Scientist: What catches my eye on this target is an arginine, a lone positive charge on a helix otherwise lined with leucines and a tyrosine. Next to that helix runs a greasy strand. The protein is V-type ATP synthase subunit F from a Thermoprotei archaeon, and the binder is a small helical protein of 83 residues.
Target: MNIIAVGKGHAVESLKLLGFDVCKVRELSEEEAMKVCEKALEAKAIVIEEEVYKAFKHKINPVTSGMKNPPVLIVVPSIEIRETSRLKELYSLLSQAVGVKLRWVK
Starting design: SMSSKEKLEAQKEQIKKIKSKEEVNVEDVEILLDIIQQYIEKNPDAIKFIGIYILLDAALEQKDPKRVVYFVLELLENVLKEQ

Predicted structure:
Amino acid sequence: MNIIAVGKGHAVESLKLLGFDVCKVRELSEEEAMKVCEKALEAKAIVIEEEVYKAFKHKINPVTSGMKNPPVLIVVPSIEIRETSRLKELYSLLSQAVGVKLRWVK
Amino acid sequence: SMSSKEKLEAQKEQIKKIKSKEEVNVEDVEILLDIIQQYIEKNPDAIKFIGIYILLDAALEQKDPKRVVYFVLELLENVLKEQ
Repeated sequence: MNIIAVGKGHAVESLKLLGFDVCKVRELSEEEAMKVCEKALEAKAIVIEEEVYKAFKHKINPVTSGMKNPPVLIVVPSIEIRETSRLKELYSLLSQAVGVKLRWVK
Repeated sequence: SMSSKEKLEAQKEQIKKIKSKEEVNVEDVEILLDIIQQYIEKNPDAIKFIGIYILLDAALEQKDPKRVVYFVLELLENVLKEQ
């Protein structure tokens, strides 16, 4: 049973270290949405960045709602869109720990 | 004052208490976030706890918050067993 993490950038990187299958999305295309849906059919849980979810929810929601055992869906905020000082601090710590610079829209 | 081991055991009991509740509220989530942040500050393996923190911080905004909290608590308990 797989736990998948779907995102464009930094918010999903820490989840790799929890053993999640990270599905990095480079563009918000139909092809990428179909790949996510295929992975969702075998997933116990889906962690997905808000920007990607908004673009793909029209595909993901019908597929998962029809499943006998739908995955747990967790929509995580993008740092650029939804910020608290606590969440910013944690993303900064994550960036330092994995050697990846987080990019922030200022 | 409590020792580091006594503090850890108290935190594990608090996690179990919240997990056993029929309803999870904002105060429960805030208690869990505070516990995880303390682990992040003390633990060289903090990256896993940062991931758990991000998931739990998002939990109350989900379609099924209780299901998300239980899922995240299972992750947290598994990480704590490996300590």

Colleague: That arginine is the target's Arg86. In the starting design, the binder's Glu30 forms a salt bridge with it and the binder's Tyr53 hydrogen-bonds to it. The binder's third helix covers the leucines, while its fourth helix lies against the strand, with Phe71 on the target's Ile3, Ala45 and Ile74. Everything here is computed, structures included: a prediction model's score for the interface, not a laboratory test, settles each verdict.

Scientist: So the starting design is the first parent. Step one changes two residues of the binder's third helix, K48N and E61K. Lys48 lies on the target's Leu18, and Glu61 pairs with the target's Arg82. What happens?

Colleague: The pair comes out behind in the prediction, so the parent stays. The model finds no placement it trusts for the variant, so neither old contact can be counted on. One likely factor is charge: E61K points a positive side chain at the target's positive Arg82. K48N could matter too, and this step can't separate them.

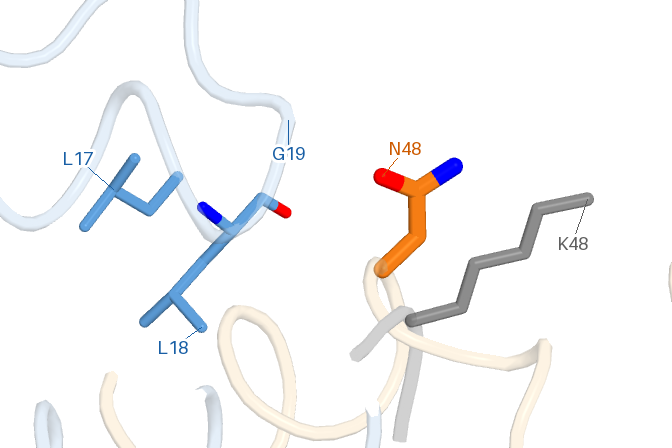
Close-up of K48N, with the old side chain gray, the new one orange and the target's Leu17, Leu18 and Gly19 blue. In every panel, a dashed line is a polar contact in that particular model; only those that persist from model to model count as bonds in the text.

Scientist: Next, A58L and V68L. Ala58 only grazes the target's strand at Ile74 to Val76, and Val68 sits on Ile74. Both mutations add bulk.

Colleague: Together they are strongly disfavored by the calculation, and the parent is unchanged. Val68's contact with the target's Ile74 is no longer reliably placed, and Leu58 gains nothing dependable. Perhaps the larger side chain at 68 is too big for its spot against the strand, though A58L may share the blame.

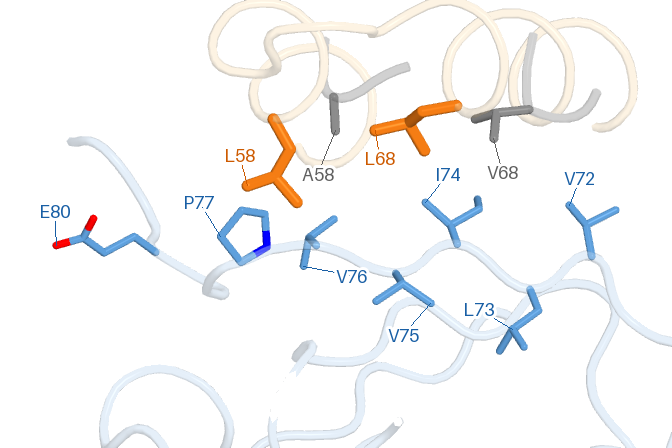
Close-up of V68L and A58L beside the target's Val72, Leu73, Ile74, Val75, Val76, Pro77 and Glu80.

Scientist: Staying on the fourth helix, the following step is R67E with F71L. Arg67 hydrogen-bonds to the backbone of the target's Pro70 and Pro71 and lies on Val72. Phe71 covers Ile3, Ala45 and Ile74.

Colleague: This one is expected to reduce affinity by a wide margin, so the parent stands. Neither residue keeps a dependable contact. R67E reverses the charge of the side chain that held the target's loop, which probably hurts, but F71L changes at the same time.

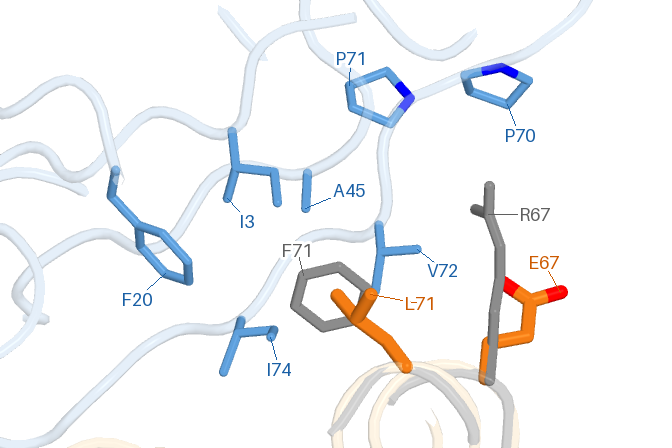
Close-up of F71L and R67E, the variant laid onto the parent's pose, with the target's Ile3, Phe20, Ala45, Pro70, Pro71, Val72 and Ile74.

Scientist: Then F71L returns with a different partner, E61R. That again touches the residue paired with the target's Arg82.

Colleague: Predicted to be harmful, plainly though not as severely as the last step. The parent keeps both Glu61 and Phe71. With leucine at 71, a broad aromatic ring is gone from the patch formed by the target's Ile3, Ala45 and Ile74, a plausible cost. Still, E61R also sets like charges against each other, so F71L isn't isolated here either.

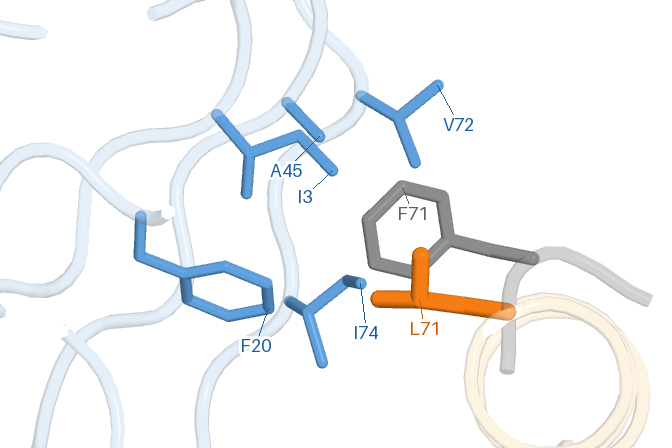
Close-up of F71L with the target's Ile3, Phe20, Ala45, Val72 and Ile74.

Scientist: Now S3T and I40V. Ser3 is in a loop with no lasting contact to the target. Ile40, on the second helix, rests on the target's Leu90. Both look like small changes.

Colleague: Small on paper, yet the variant falls far behind in the prediction, and the parent holds. Valine is slightly smaller than isoleucine, so it may cover the target's Leu90 less well. That hardly accounts for so large a drop, and the contacts don't explain the rest.

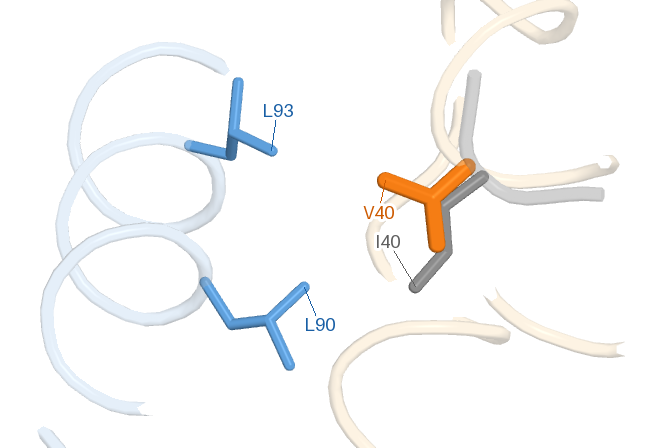
Close-up of I40V, the variant laid onto the parent's pose, with the target's Leu90 and Leu93.

Scientist: Next come I50L and Y53R, both facing the target's leucine-rich helix. Ile50 touches Leu90 and Leu94. Tyr53 hydrogen-bonds to Arg86 and also lies against it and Leu90.

Colleague: The calculation disfavors them, by a plain margin, and the parent isn't replaced. The old contacts have no reliable counterpart in the variant. Y53R is the more drastic swap: it brings a second positive charge up to the target's Arg86, where repulsion is likely. I50L can't be cleared, however.

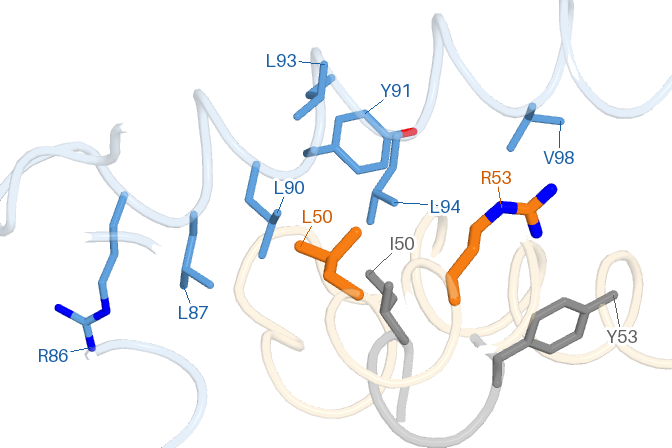
Close-up of I50L and Y53R with the target's Arg86, Leu87, Leu90, Tyr91, Leu93, Leu94 and Val98.

Scientist: The next step goes back to positions 58 and 68 with A58R and V68A. One side chain gets much longer, the other shorter.

Colleague: The pair comes out far ahead in the prediction, and both mutations carry forward into a new parent. Arg58 now lies along the target's Val76 and Pro77, which Ala58 could hardly reach, probably because of its length. Ala68 still touches the target's Ile74. Nearby, Phe71 gains the target's Phe20, while Leu55 gives up Ile74. How the benefit divides between the two mutations is unknown.

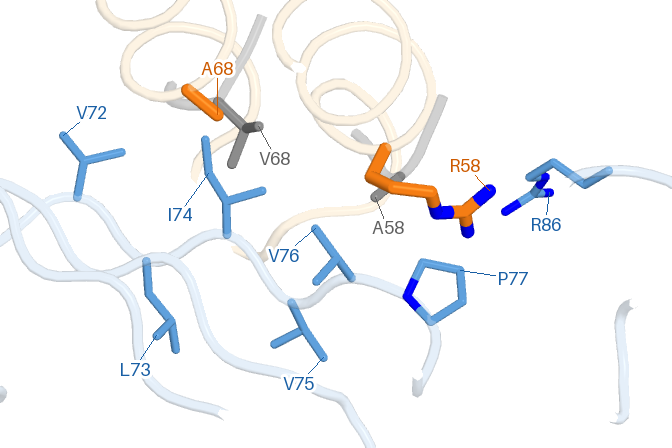
Close-up of A58R and V68A with the target's Val72, Leu73, Ile74, Val75, Val76, Pro77 and Arg86.

Scientist: From that parent, Q62L and R67P. Gln62, in the loop between the last two helices, hydrogen-bonds to the backbone of the target's Val75 and touches Ile74. Arg67 bonds to the backbone of Pro70 and covers Val72.

Colleague: Expected to reduce affinity, and heavily, so the parent remains. Leucine and proline side chains can't form hydrogen bonds, so both links to the target's backbone are presumably lost. Which loss weighs more can't be told.

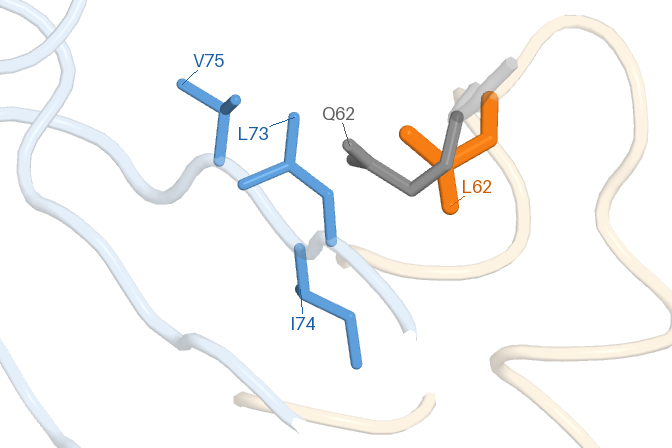
Close-up of Q62L, the variant laid onto the parent's pose, with the target's Leu73, Ile74 and Val75.

Scientist: I40V comes up again, this time with A68I. In the new parent, Ile40 has no steady contact with the target, while Ala68 sits on the target's Ile74.

Colleague: The calculation is firmly against this pair, and the parent keeps Ile40 and Ala68. Isoleucine puts bulk back at 68, where the earlier V68L also did poorly, so crowding against the strand is a fair guess. I40V is unexplained by contacts, since there was none to lose.

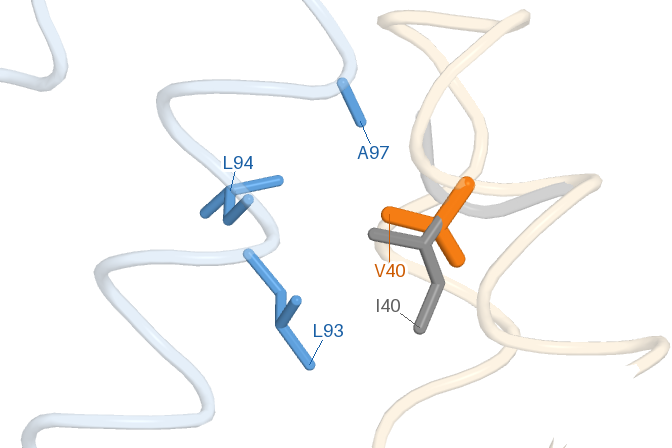
Close-up of I40V, the variant laid onto the parent's pose, with the target's Leu93, Leu94 and Ala97.

Scientist: What about K48H and F71A? Lys48 covers the target's Leu17 and Leu18, and Phe71 now reaches Ile3, Phe20, Ala45, Val72 and Ile74.

Colleague: Predicted to be harmful, by a large margin; the parent is kept. Alanine is far too small to cover the five target residues under Phe71's ring, which likely accounts for part of the fall. K48H may add to it.

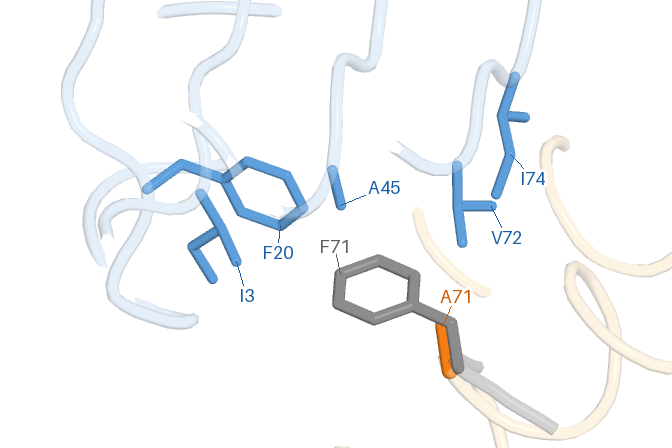
Close-up of F71A, the variant laid onto the parent's pose, with the target's Ile3, Phe20, Ala45, Val72 and Ile74.

Scientist: Then two aromatics arrive, Q37F and R67Y. Gln37 is on the second helix without a steady contact in this parent, and Arg67 still holds the backbone of the target's Pro70.

Colleague: That variant trails the parent badly in the prediction, so nothing is carried forward. Tyrosine replaces a long, charged side chain with an uncharged ring, and Arg67's bond to the target's loop has probably gone with it. Q37F costs no known contact but can't be ruled out.

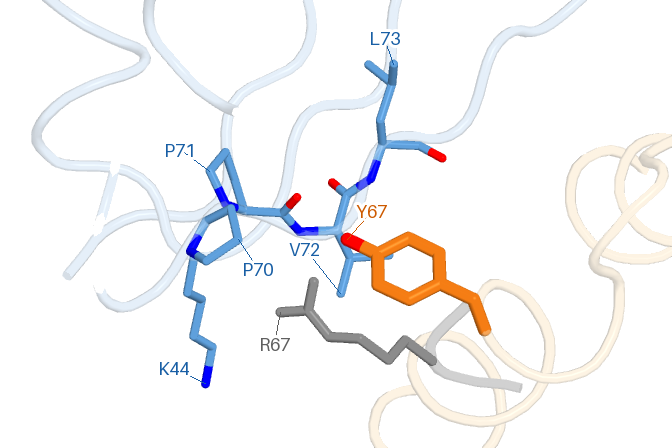
Close-up of R67Y, the variant laid onto the parent's pose, with the target's Lys44, Pro70, Pro71, Val72 and Leu73.

Scientist: Next, R58W and L75V. Arg58 lies on the target's Val76 and Pro77, and Leu75, on the fourth helix, sits against Phe20.

Colleague: Strongly disfavored by the calculation, and the parent stays. Neither the tryptophan nor the valine has a trustworthy placement. Valine is the smaller side chain and may cover less of the target's Phe20, but R58W is at least as big a change, so the cause is open.

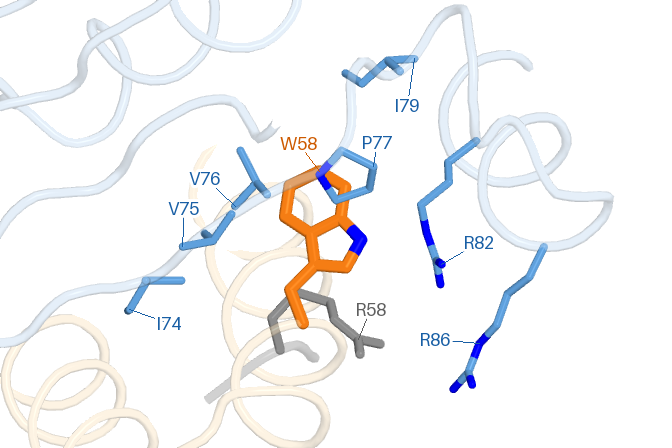
Close-up of R58W with the target's Ile74, Val75, Val76, Pro77, Ile79, Arg82 and Arg86.

Scientist: And I54R with R67E? Ile54 rests on the target's Leu90, in the middle of the leucine-rich helix.

Colleague: A large loss of affinity is expected, and the parent is untouched. I54R would put a charge where an oily side chain met the target's oily Leu90, a poor match on general grounds. R67E is also in the mix, as it was in an earlier losing pair, so neither is singled out.

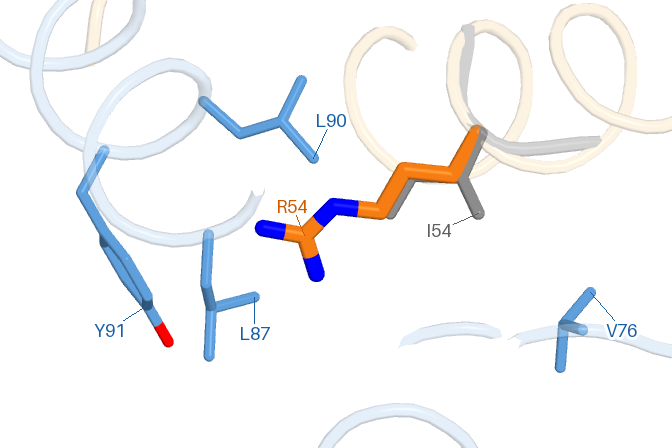
Close-up of I54R, the variant laid onto the parent's pose, with the target's Val76, Leu87, Leu90 and Tyr91.

Scientist: The next step is away from the target: I31E on the second helix and K63P in the loop beside Gln62. Neither residue has a steady contact.

Colleague: Far ahead in the prediction, and both mutations join the parent. Neither new side chain touches the target. The gains are next door: Arg58 now hydrogen-bonds to the backbone of the target's Val75, and Gln62 adds contact with Leu73. Proline stiffens a loop, which might steady Gln62, but that is a guess, and the contacts don't show what I31E contributes.

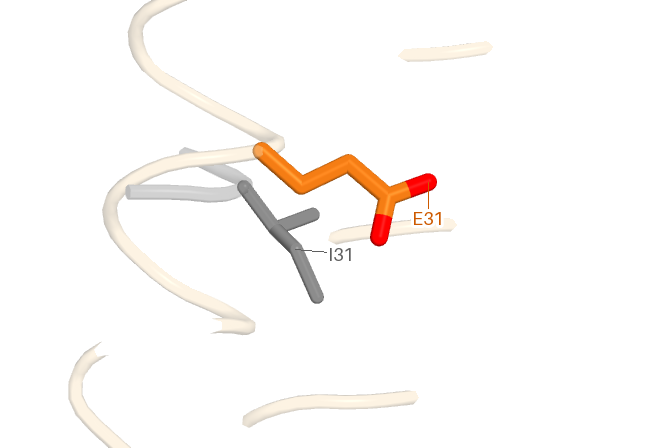
Close-up of I31E, where no target residue is close enough to be drawn.

Scientist: From this parent, K17I and G51L. Lys17, on the first helix, has no steady contact. Gly51, on the third, just grazes the target's Leu18 and Leu94.

Colleague: Predicted to be harmless: the variant scores about level with the parent, which is kept. Leu51 does gain ground, touching the target's Ser14, Leu15, Leu18 and Leu94, while Ile17 touches nothing. Why the added contact brings no gain isn't clear from the structure.

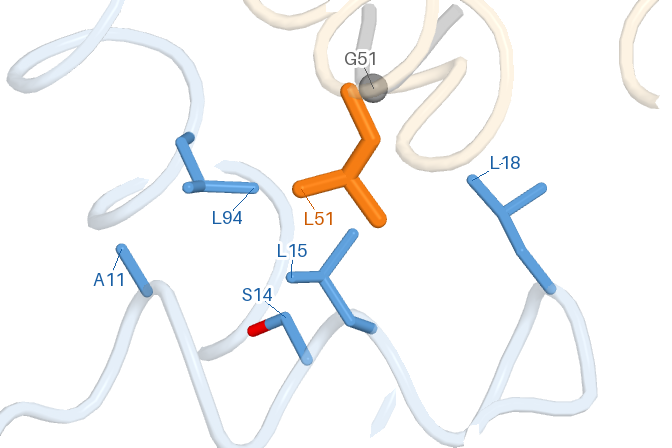
Close-up of G51L with the target's Ala11, Ser14, Leu15, Leu18 and Leu94.

Scientist: Does G51L behave differently beside E30K? Glu30 began with a salt bridge to the target's Arg86 but has no steady contact in this parent.

Colleague: Again there is next to no difference, and the parent stays. Leu51 makes the same four contacts, and Lys30 makes none. With two different partners, then, G51L is neutral in company, though never tested alone.

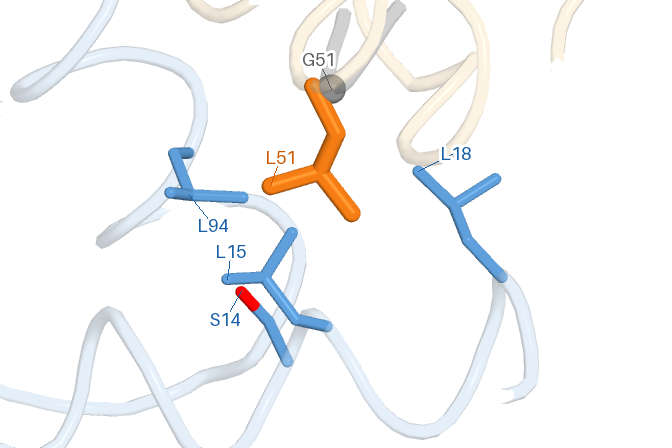
Close-up of G51L, in the step shared with E30K, with the target's Ser14, Leu15, Leu18 and Leu94.

Scientist: Then Q37N and A68Q. In this parent Gln37 does meet the target: it hydrogen-bonds to Arg86 and lies on Trp104. Ala68 remains on Ile74.

Colleague: Predicted to be harmful, and severely, so the parent keeps both residues. Glutamine at 68 is larger and more polar than alanine, a doubtful neighbor for the target's oily Ile74. Q37N shortens the side chain that reached Arg86, so it may be at fault as well.

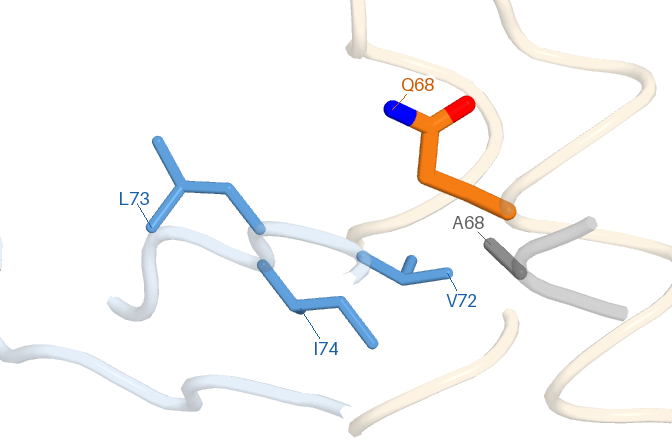
Close-up of A68Q with the target's Val72, Leu73 and Ile74.

Scientist: K48P and Q62I next. Lys48 is within the third helix, on the target's Leu17 and Leu18. Gln62 touches Leu73 and Ile74 and bonds to the backbone of Val75.

Colleague: The variant drops far behind in the prediction, and the parent holds. The whole binder shifts. Pro48 only brushes the target's Leu18, Ile62 only brushes Leu73, and the bond to Val75 is gone. Farther off, Gln37 loses Arg86, Ile47 loses Ala97 and Ile54 loses Tyr91. Proline tends to disrupt a helix, which may be behind the shift, but Q62I removes a hydrogen bond too.

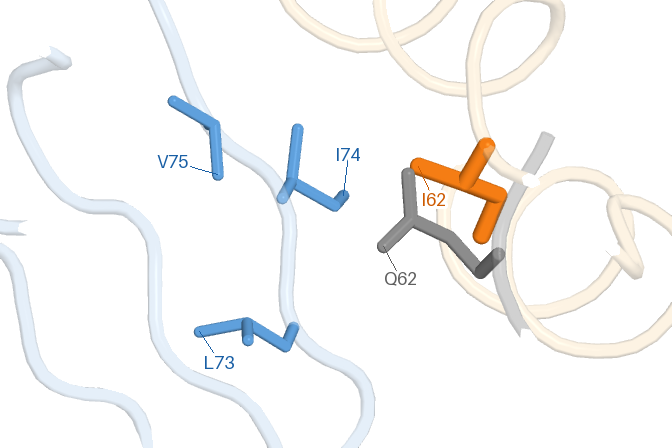
Close-up of Q62I with the target's Leu73, Ile74 and Val75.

Scientist: Now E41V and Q62H. Glu41 has no steady contact, and histidine could still form a hydrogen bond at 62.

Colleague: It does form one, yet the pair is expected to reduce affinity greatly, and the parent stays. His62 bonds to the backbone of the target's Leu73 instead of Val75, and Val41 barely reaches Leu93. The binder's Asp34 gains a salt bridge with the target's Arg86, Leu33 touches that arginine, and Pro44 meets Ala97. Against that, Gln37 loses Arg86, Ile47 loses Ala97 and Ile54 loses Tyr91. New contacts evidently don't guarantee a better prediction.

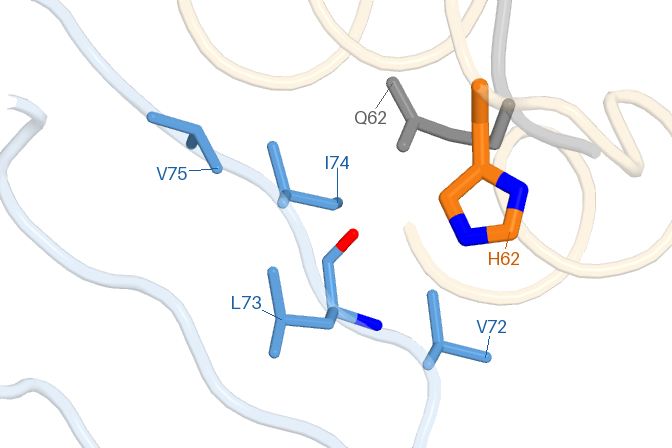
Close-up of Q62H with the target's Val72, Leu73, Ile74 and Val75.

Scientist: Where does that leave the parent?

Colleague: As the best design overall: the start plus A58R, V68A, I31E and K63P. It is predicted to be far better than the start, with a confidently modelled interface, though whether it really binds is unknown.
Final design: SMSSKEKLEAQKEQIKKIKSKEEVNVEDVEELLDIIQQYIEKNPDAIKFIGIYILLDRALEQPDPKRAVYFVLELLENVLKEQ

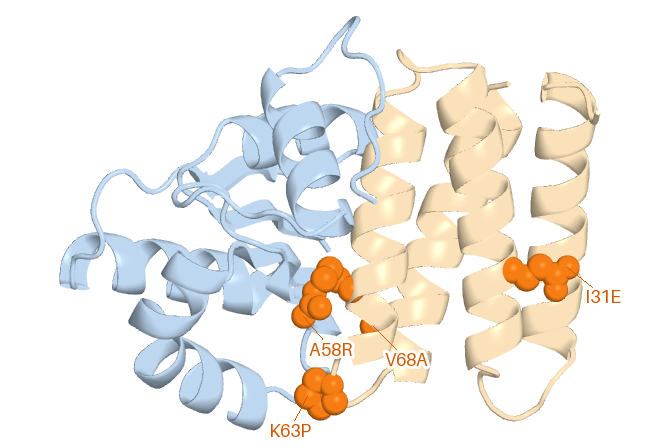
The whole final complex, with the target pale blue, the binder pale orange and the side chains that differ from the start as orange spheres.

Scientist: What does this target want from a binder, then?

Colleague: The predictions favor an oily face with a few well-placed polar side chains. Phe71 is central, lying on the target's Ile3, Phe20, Ala45, Val72 and Ile74; leucine and alanine there both appear only in losing pairs. Beside it, position 68 seems to want something small. Alanine is in the best design, while leucine, isoleucine and glutamine all came with losses. On the leucine-rich helix, Ile54 covers the target's Leu87, Leu90, Tyr91 and Leu94, and an arginine there fared badly in company.

Scientist: And the polar positions?

Colleague: They reach the target's backbone. Arg67 holds Pro70, and glutamate, proline and tyrosine all lost in its place. Gln62 holds Val75, and leucine, isoleucine and histidine did no better. Arg58 adds a bond to Val75 and covers Val76 and Pro77. Gln37 meets Arg86 and Trp104.

Scientist: What should a designer avoid?

Colleague: Positive charge facing the target's Arg82 or Arg86, bulk at 68, and proline inside the binder's helices; each was disfavored, though always alongside another mutation. Don't count contacts alone, either: G51L adds several and changes almost nothing, while I31E and K63P touch nothing and arrive with a large predicted gain. Since the mutations came in pairs, testing them singly is the natural way to find out which ones matter.